Engineering a nanobody against a DUF4160 domain-containing protein

The target is a DUF4160 domain-containing protein from Senegalimassilia, and the chain used here may be just one domain of it. The binding site lies along a helix near the C-terminus and takes in the chain's short tail and two neighboring loops. The binder is a nanobody, numbered sequentially along its chain rather than by an antibody convention. All structures and binding outcomes below are predicted from models of the complex, and none has been measured.

Target sequence: MGMTPIYFREGGLAFGWFSNESGEPAHVHVFKGKDRSTSAKFWLNEDGPELAHNKARLSDRELRIAYAHINANRYRLMARWLSQFGA

Starting nanobody sequence: QVQLQESGGGLVQAGGSLRLSCVASGRTLSSLYNVWFRQAPGKERKFVAAIIWGRPIYAESVKGRFTISRDNAKNTVHLQMNSLKPEDTAVYYCHSYDRRTFKSYWGKGTQVTVSS

Folding the sequences together gives this model.
């Protein structure tokens, strides 16, 4: 079964990637609840995550929570991105 | 574009050490993400270590035993592997990722075999 690679979950948010992604700058998706069809997308930058889009319609509070978690984990997320899509 | 050549693999007893090297041509390694992966037979390729924004990052299974470093003068990335275990047996691949073009470059791999 092909699954969205989920790296971790916190507070009703899931952080990970779609199973089949095209070449792009390094990023992470934030999924709300169990819905995996849409996401909020953050670019992974040295000085902190940058919101690319919010198609999952996360609230401002949810985006701030997501930002904080992505920022705290940005090195590990970057390493995980490279392991999955650096091929 | 970028060509990568690994060396330093071999057969070693458990508890031993090996030092892998990856020499790059075509681009300076400092302008790319530098990563080591490994792949055991019949398994998917797995992350080992990377230099990310100047910081070494390691898979949990190798933390404290492996050290990644870069020699900019020789355009070479190293993986010092200490306290080797049989489960470290794999083909080790040097990988560079260009964050501007999203292109991946791979070496041909070097075999590491750790016997008990």
């Amino acid at each position: 079964m092909g699954m969205t690679p989920i790296y971790f979950r916190e507070g009703g948010l899931a952080f990970g990637w779609f199973s089949n992604e095209s070449g792009e700058p390094a990023h992470v998706h934030v999924f709300k609840g169990k819905d995996r069809s849409t996401s909020a997308k953050f670019w992974l930058n040295e000085d902190g995550p940058e919101l690319a889009h919010n198609k999952a319609r996360l609230s401002d509070r949810e985006l701030r929570i997501a930002y904080a978690h992505i920022n705290a984990n940005r090195y590990r997320l970057m390493a995980r991105w490279l392991s999955q899509f650096g091929a | 574009q970028v060509q990568l050549q690994e060396s330093g693999g071999g057969l070693v007893q458990a508890g031993g050490s090996l030092r892998l090297s990856c020499v790059a041509s075509g681009r300076t390694l400092s302008s790319l993400y530098n990563v080591w992966f490994r792949q055991a037979p019949g398994k998917e390729r797995k992350f080992v270590a990377a230099i990310i924004w100047g910081r070494p990052i390691y898979a949990e299974s190798v933390k404290g035993r492996f050290t990644i470093s870069r020699d900019n003068a020789k355009n070479t990335v190293h993986l010092q592997m200490n306290s080797l275990k049989p489960e470290d047996t794999a083909v080790y691949y040097c990988h560079s990722y260009d964050r501007r073009t999203f292109k991946s470059y791979w070496g041909k791999g070097t075999q590491v075999t750790v016997s008990s």

In the starting model, the nanobody's Y33 in CDR1, I52 in CDR2, and F37 and F47 in the framework share the helical face formed by target Y75, M78, A79, L82 and S83. Also in CDR2, R55 and I57 lie against target Y75, while W53 reaches from the helix to the target's L44–E46 loop. CDR3 meets the target's G23–P25 loop and, together with framework W106, the tail at target G86 and A87. Each variant is made from, and compared with, the best design so far, called the working design. A variant that only ties is not kept.

The first variant carries F102→D in CDR3, and predicted affinity shows no real departure from the working design. The phenylalanine covers target G23, E24 and P25, whereas the aspartate reaches only G23. Elsewhere, binder I57 gains target A79, binder Y97 gains target M78, and binder R99 forms a hydrogen bond to the backbone of target L44. Either these offset the loss or the ring contributes little.

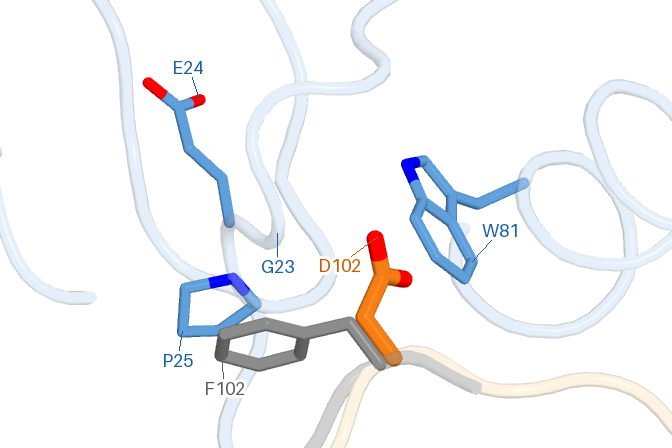
F102→D beside target G23, E24, P25 and W81, with the old side chain in gray, the new one in orange and target residues in blue. Dashes in these pictures mark polar contacts in a single prediction; the text follows the consensus of the predictions, so the two can differ.

With R55→H in CDR2, the prediction is that binding would be no different. Histidine lies against target Y75 as arginine does, although binder I52 loses touch with target A79. Both side chains have a flat group suited to an aromatic neighbor, which suggests that arginine's length and full charge are dispensable here.

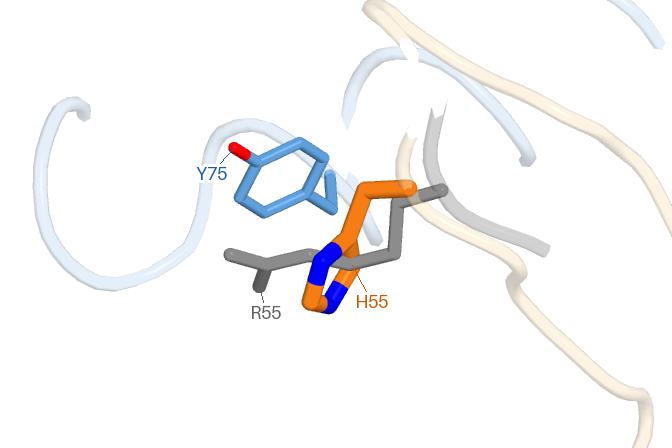
R55→H next to target Y75.

Consider S104→A in CDR3, which tends to leave modeled binding alone. The serine hydrogen-bonds to the backbone of target G86, and alanine, lacking the hydroxyl, makes no lasting contact. A bond near a chain end may be worth little, since water can serve as an alternative partner.

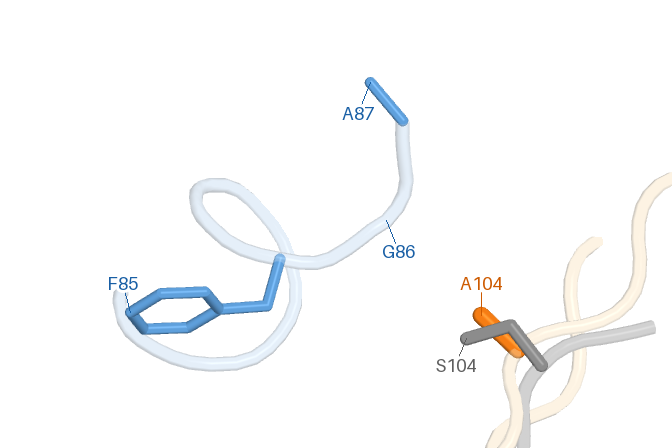
S104→A near target F85, G86 and A87.

Against the target, S104→L makes for an essentially unchanged binder in the model. Leucine also gives up the bond to target G86 and only grazes target F85. The larger hydrophobic side chain apparently finds no pocket to fill.

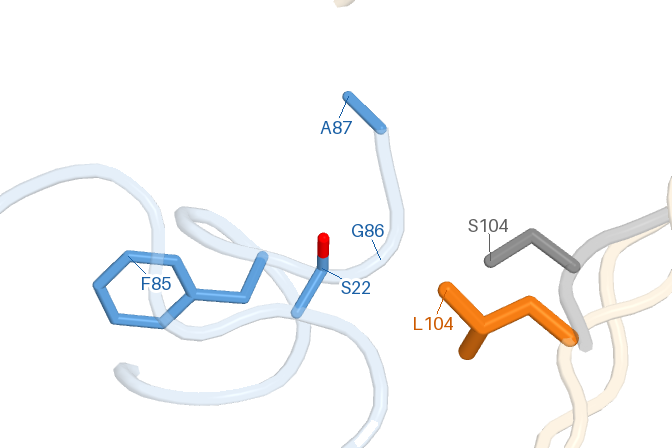
S104→L with target S22, F85, G86 and A87.

The next variant pairs Y33→E in CDR1 with I52→W in CDR2, and predicted affinity declines. In the working design, the tyrosine touches target M78 and L82, and the isoleucine touches both of these as well as Y75 and A79. The variant cannot be placed reliably on the target, so its contacts are unknown. A charge beside nonpolar residues and a bulky ring in a close-fitting spot are both plausible liabilities, but their effects cannot be separated. Neither mutation is kept.

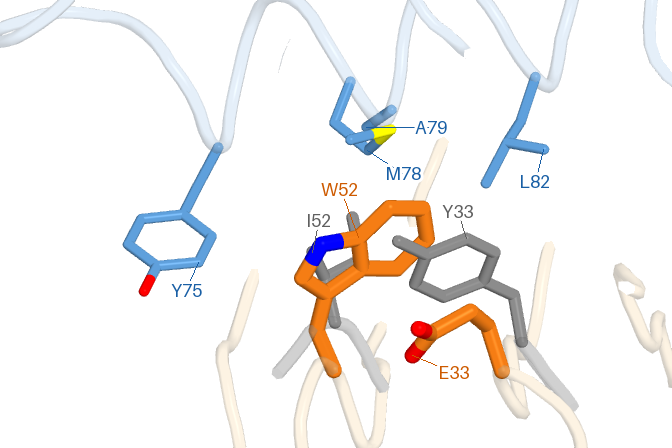
Y33→E and I52→W facing target Y75, M78, A79 and L82.

Together, Y97→S and S104→Y in CDR3 would leave binding about the same, on this prediction. Binder Y97 hydrogen-bonds to the backbone of target E24 and rests against target L82, while serine merely brushes L82. The new tyrosine at 104 trades the bond to target G86 for a glancing contact with F85, and binder I57 gains target A79. Neither original hydrogen bond seems essential, though one mutation could be masking the other.

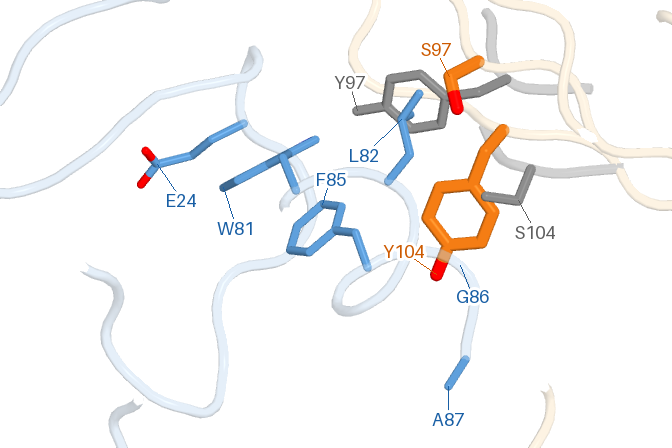
Y97→S and S104→Y with target E24, W81, L82 and F85–A87.

Now take W53→F in CDR2, which is expected to worsen binding greatly. The tryptophan spans L44, N45 and E46 in the target's loop and R74, Y75 and M78 in its helix. With phenylalanine, the model finds no dependable binding arrangement. A single ring may be too small to bridge the two surfaces, and W53 stays.

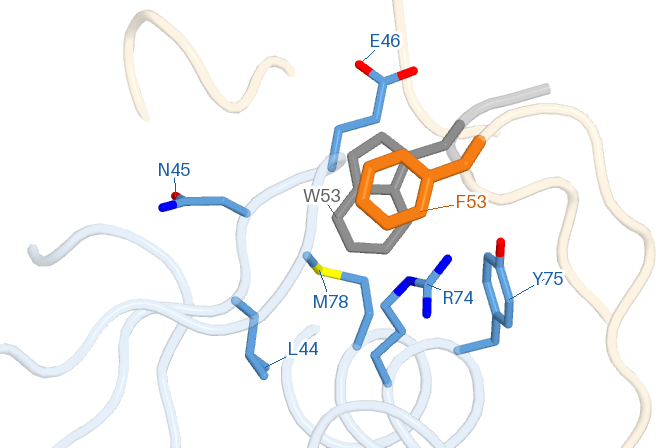
W53→F among target L44, N45, E46, R74, Y75 and M78.

Returning to CDR3, S104→D gives a binder predicted to be much like the working design. Aspartate exchanges the hydrogen bond to target G86 for contact with target F85, which binder W106 now touches too. Tolerance of a charge suggests that this position remains open to solvent.

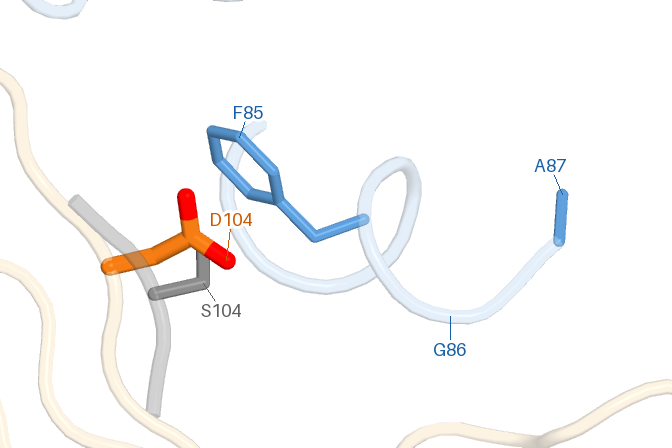
S104→D beside target F85, G86 and A87.

For S104→V, computed affinity again stays level with the working design. Valine rests against target G86 and A87 in place of serine's hydrogen bond. Glycine and alanine offer little surface to bury, which may be why the new contacts bring no gain.

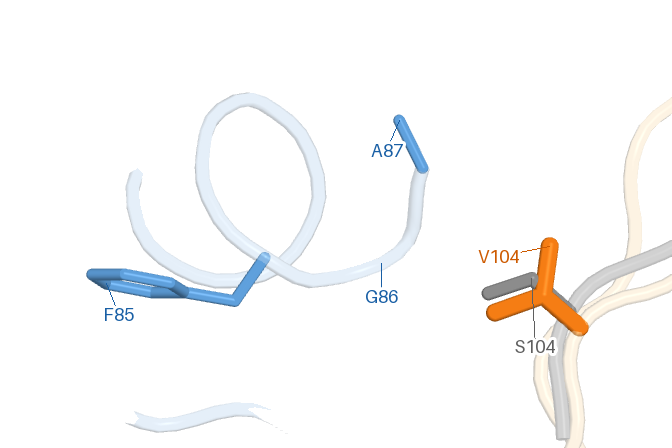
S104→V beside target F85, G86 and A87.

In CDR2, W53→M is predicted to make binding far weaker. Tryptophan's contacts across the target's loop and helix give way to a complex too uncertain to interpret. Methionine is hydrophobic but narrow and flexible, so hydrophobicity alone seems unable to replace a broad, rigid ring system. The mutation is discarded.

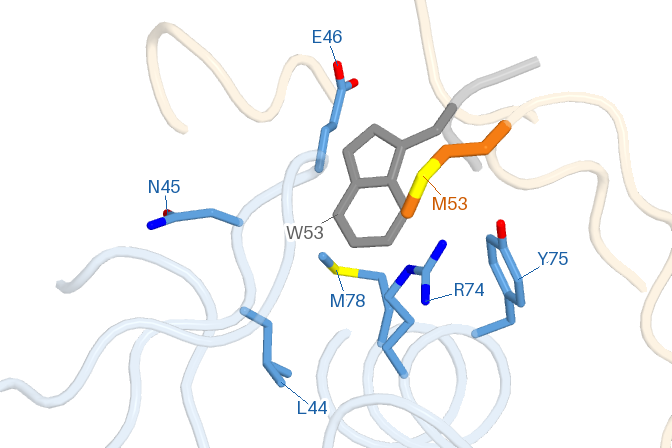
W53→M among target L44, N45, E46, R74, Y75 and M78.

Consider Y33→I in CDR1, which improves binding in the model. Tyrosine touches target M78 and L82, and isoleucine retains only M78. Meanwhile binder Y97 gains contact with M78, and binder R99 forms a hydrogen bond to target N45. A compact aliphatic side chain suits methionine and may leave room for CDR3 to settle against the helix. The working design now carries I33.

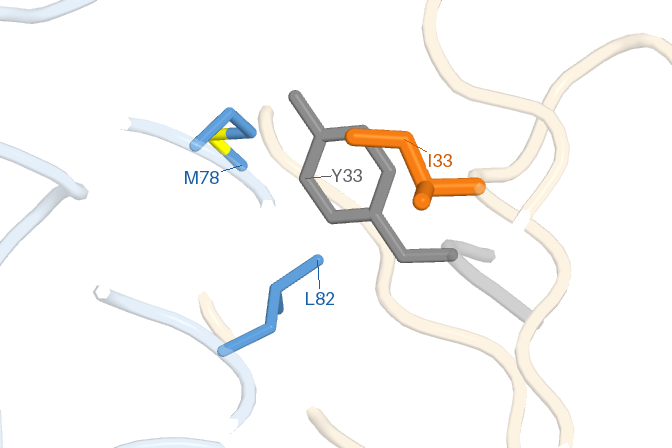
Y33→I facing target M78 and L82.

On this background, W53→Y makes for a far worse predicted binder. Tyrosine keeps target N45, E46, Y75 and M78 and hydrogen-bonds to the backbone of L44, but it loses R74 and the nonpolar contact with L44. The newly gained contacts of binder Y97 and R99 disappear as well. Taken with phenylalanine and methionine, this suggests that the site needs the full size and shape of the indole, for which a hydrogen bond is no substitute. W53 is retained.

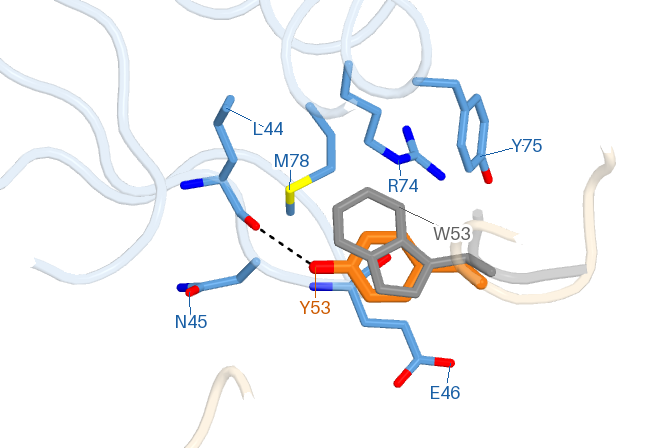
W53→Y among target L44, N45, E46, R74, Y75 and M78.

With R99→S in CDR3, predicted affinity improves over the working design. Arginine's hydrogen bond to target N45 is lost, and serine has no persistent partner. Binder F37 also loses target S83, and binder H95 and S104 lose their bonds to the backbone of target G86. The contacts do not explain the gain, though holding a long, charged side chain in place may cost more than its bond returns. S99 joins I33 in the working design.

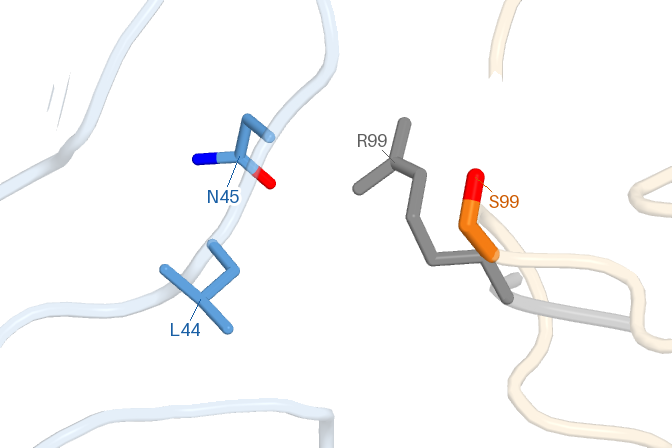
R99→S near target L44 and N45.

On the next prediction, H95→R in CDR3 would make binding no different. Histidine by now only skims target L82, whereas arginine reaches the backbone of both L82 and G86 with hydrogen bonds. Binder F37 regains target S83, but binder W106 loses target A87. The new bonds may simply balance that loss and the cost of drawing arginine out of water.

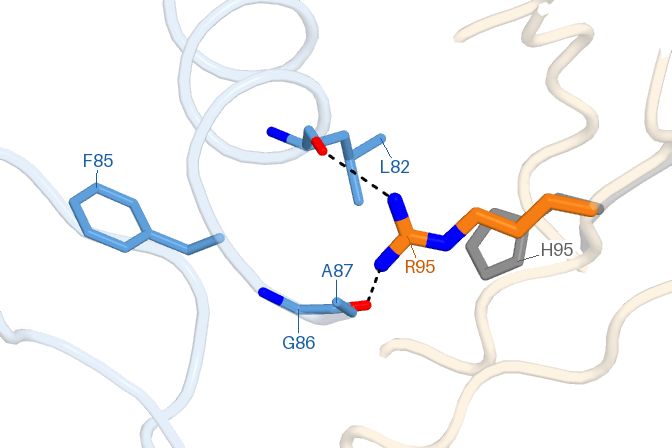
H95→R with target L82, F85, G86 and A87.

Take F102→Y in CDR3, which tends to leave computed binding where it is. At this stage the phenylalanine touches only target P25, and tyrosine does the same, while the nanobody's framework R45 gains target A87. Either ring can lie against proline, and the added hydroxyl finds no evident partner.

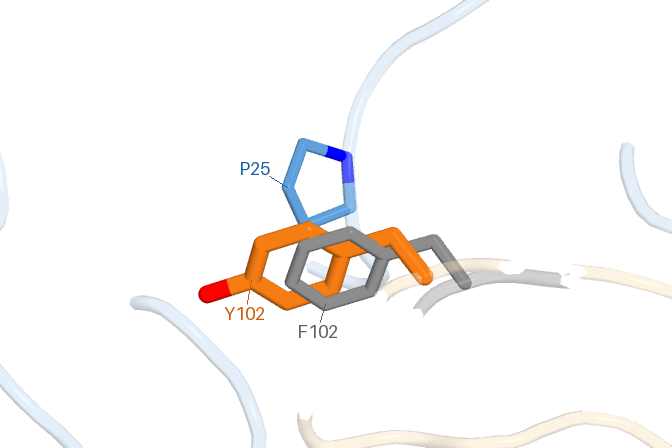
F102→Y against target P25.

Combining I57→E in CDR2 with F102→D in CDR3 makes for a better binder in the model. Glutamate preserves isoleucine's contacts with target Y75 and A79 and adds R76, while aspartate keeps the contact with target P25. In the framework, binder F37 gains target G86 and A87, and binder F47 gains target L82. Glutamate's methylene groups can lie along the helix with its negative charge near the arginine, an attractive explanation even though no salt bridge is established. F102→D alone was neutral, but on an earlier background, and I57→E is not tested alone, so the credit belongs to the pair. Both enter the working design.

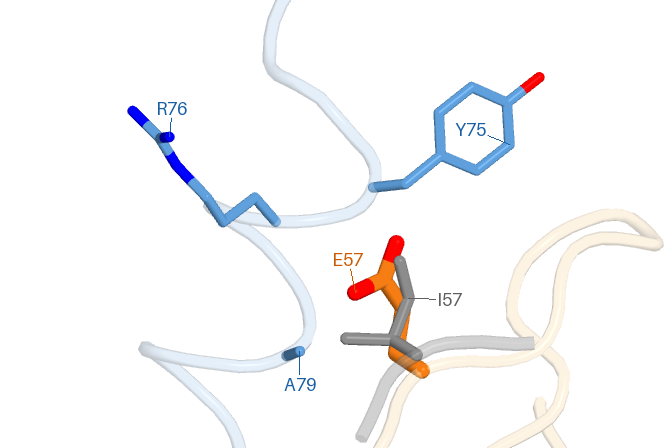
I57→E beside target Y75, R76 and A79.

For I52→T with R55→F, both in CDR2, predicted affinity falls below that of the working design. Threonine keeps isoleucine's contacts with target Y75, M78 and A79 and adds a hydrogen bond to the backbone of Y75. Phenylalanine lies against Y75 as arginine does, but binder E57 loses that residue. A smaller, more polar side chain at 52 may fill the space less well, or the ring at 55 may disturb its neighbors. The variant cannot distinguish these possibilities and is set aside.

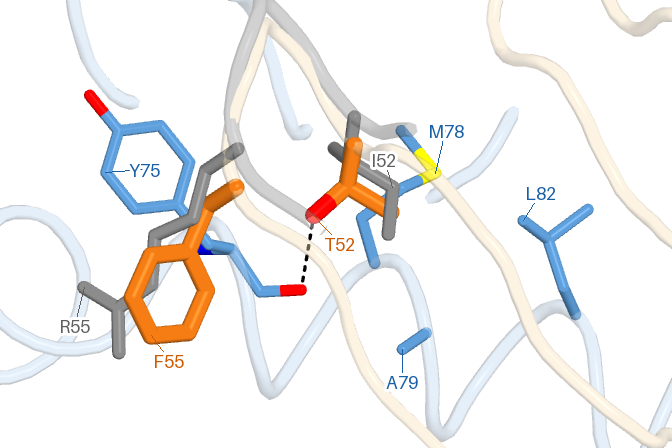
I52→T and R55→F with target Y75, M78, A79 and L82.

Alone, I52→M would make binding much weaker, according to the prediction. Methionine touches the same target residues, Y75, M78 and A79, but the interface shifts around it. Binder F37 trades target G86 and A87 for L82, binder F47 loses L82, and binder D102 and S104 form hydrogen bonds to the backbone of target E24 and G86, respectively. Isoleucine's compact, branched shape may seat the nanobody in a way that a longer, flexible chain cannot. I52 stays.

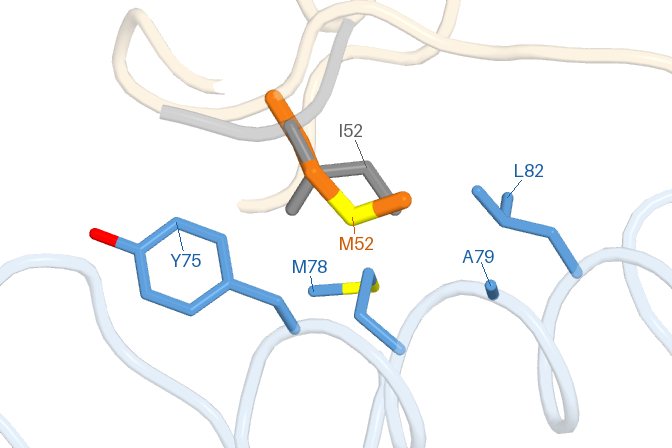
I52→M facing target Y75, M78, A79 and L82.

Consider S104→H in CDR3, which is expected to leave binding about as it is. Serine no longer has a regular partner here, whereas histidine reaches target W81, and binder F37 gains target L82. As with the other substitutions at 104, a change of contacts brings no clear benefit, so serine remains.

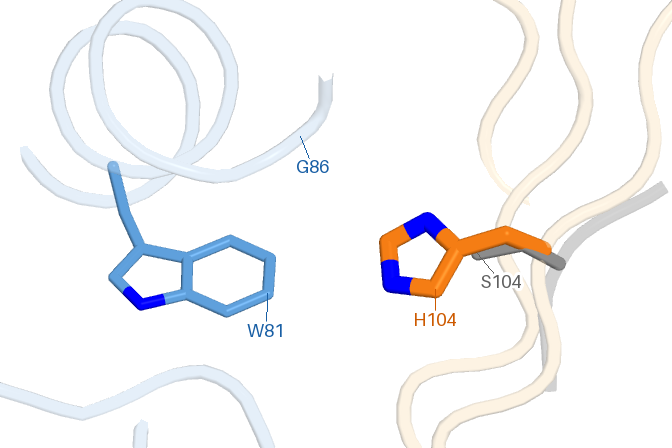
S104→H near target W81 and G86.

The best design overall carries Y33→I, I57→E, R99→S and F102→D. It is predicted to bind far better than the starting nanobody, and its interface is modeled with confidence.

Final nanobody sequence: QVQLQESGGGLVQAGGSLRLSCVASGRTLSSLINVWFRQAPGKERKFVAAIIWGRPEYAESVKGRFTISRDNAKNTVHLQMNSLKPEDTAVYYCHSYDSRTDKSYWGKGTQVTVSS

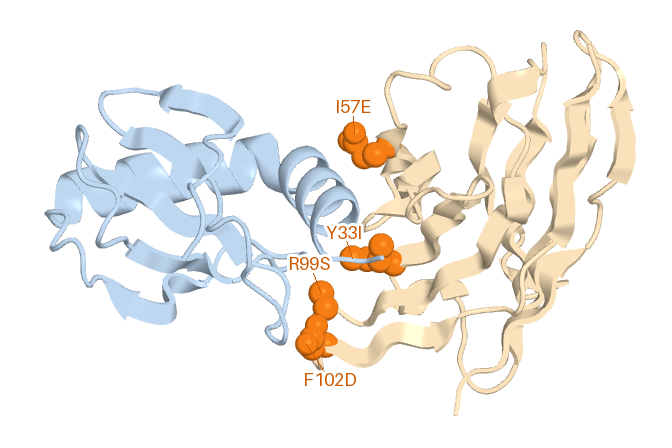
The whole final complex, with the target in pale blue, the nanobody in pale orange and the side chains that differ from the start as orange spheres.

The predictions favor a binder that fits closely against the target helix around Y75, M78, A79 and L82, with CDR2 at the center. Binder position 53 calls for tryptophan, bridging that helix and the target's L44–E46 loop, and position 52 is best served by the branched, nonpolar isoleucine. At 33, isoleucine is preferred to tyrosine beside target M78. Glutamate at 57, near target R76, is favored in combination with aspartate at 102, and serine is preferred to arginine at 99.

Around this core, binder F37, R45, F47 and W106 cover the end of the target helix and its tail, although none of them was mutated. Binder Y97 touches target A26, M78, W81 and L82 in the final model, but its importance is uncertain because an earlier double variant tolerated its loss. Binder positions 55, 95, 102 and especially 104 accept alternatives with little predicted effect. The models argue against smaller substitutes for W53, methionine at 52, and the pairings of E33 with W52 and T52 with F55. They also caution against pursuing hydrogen bonds for their own sake, since on this target the fit of the central side chains appears to matter more.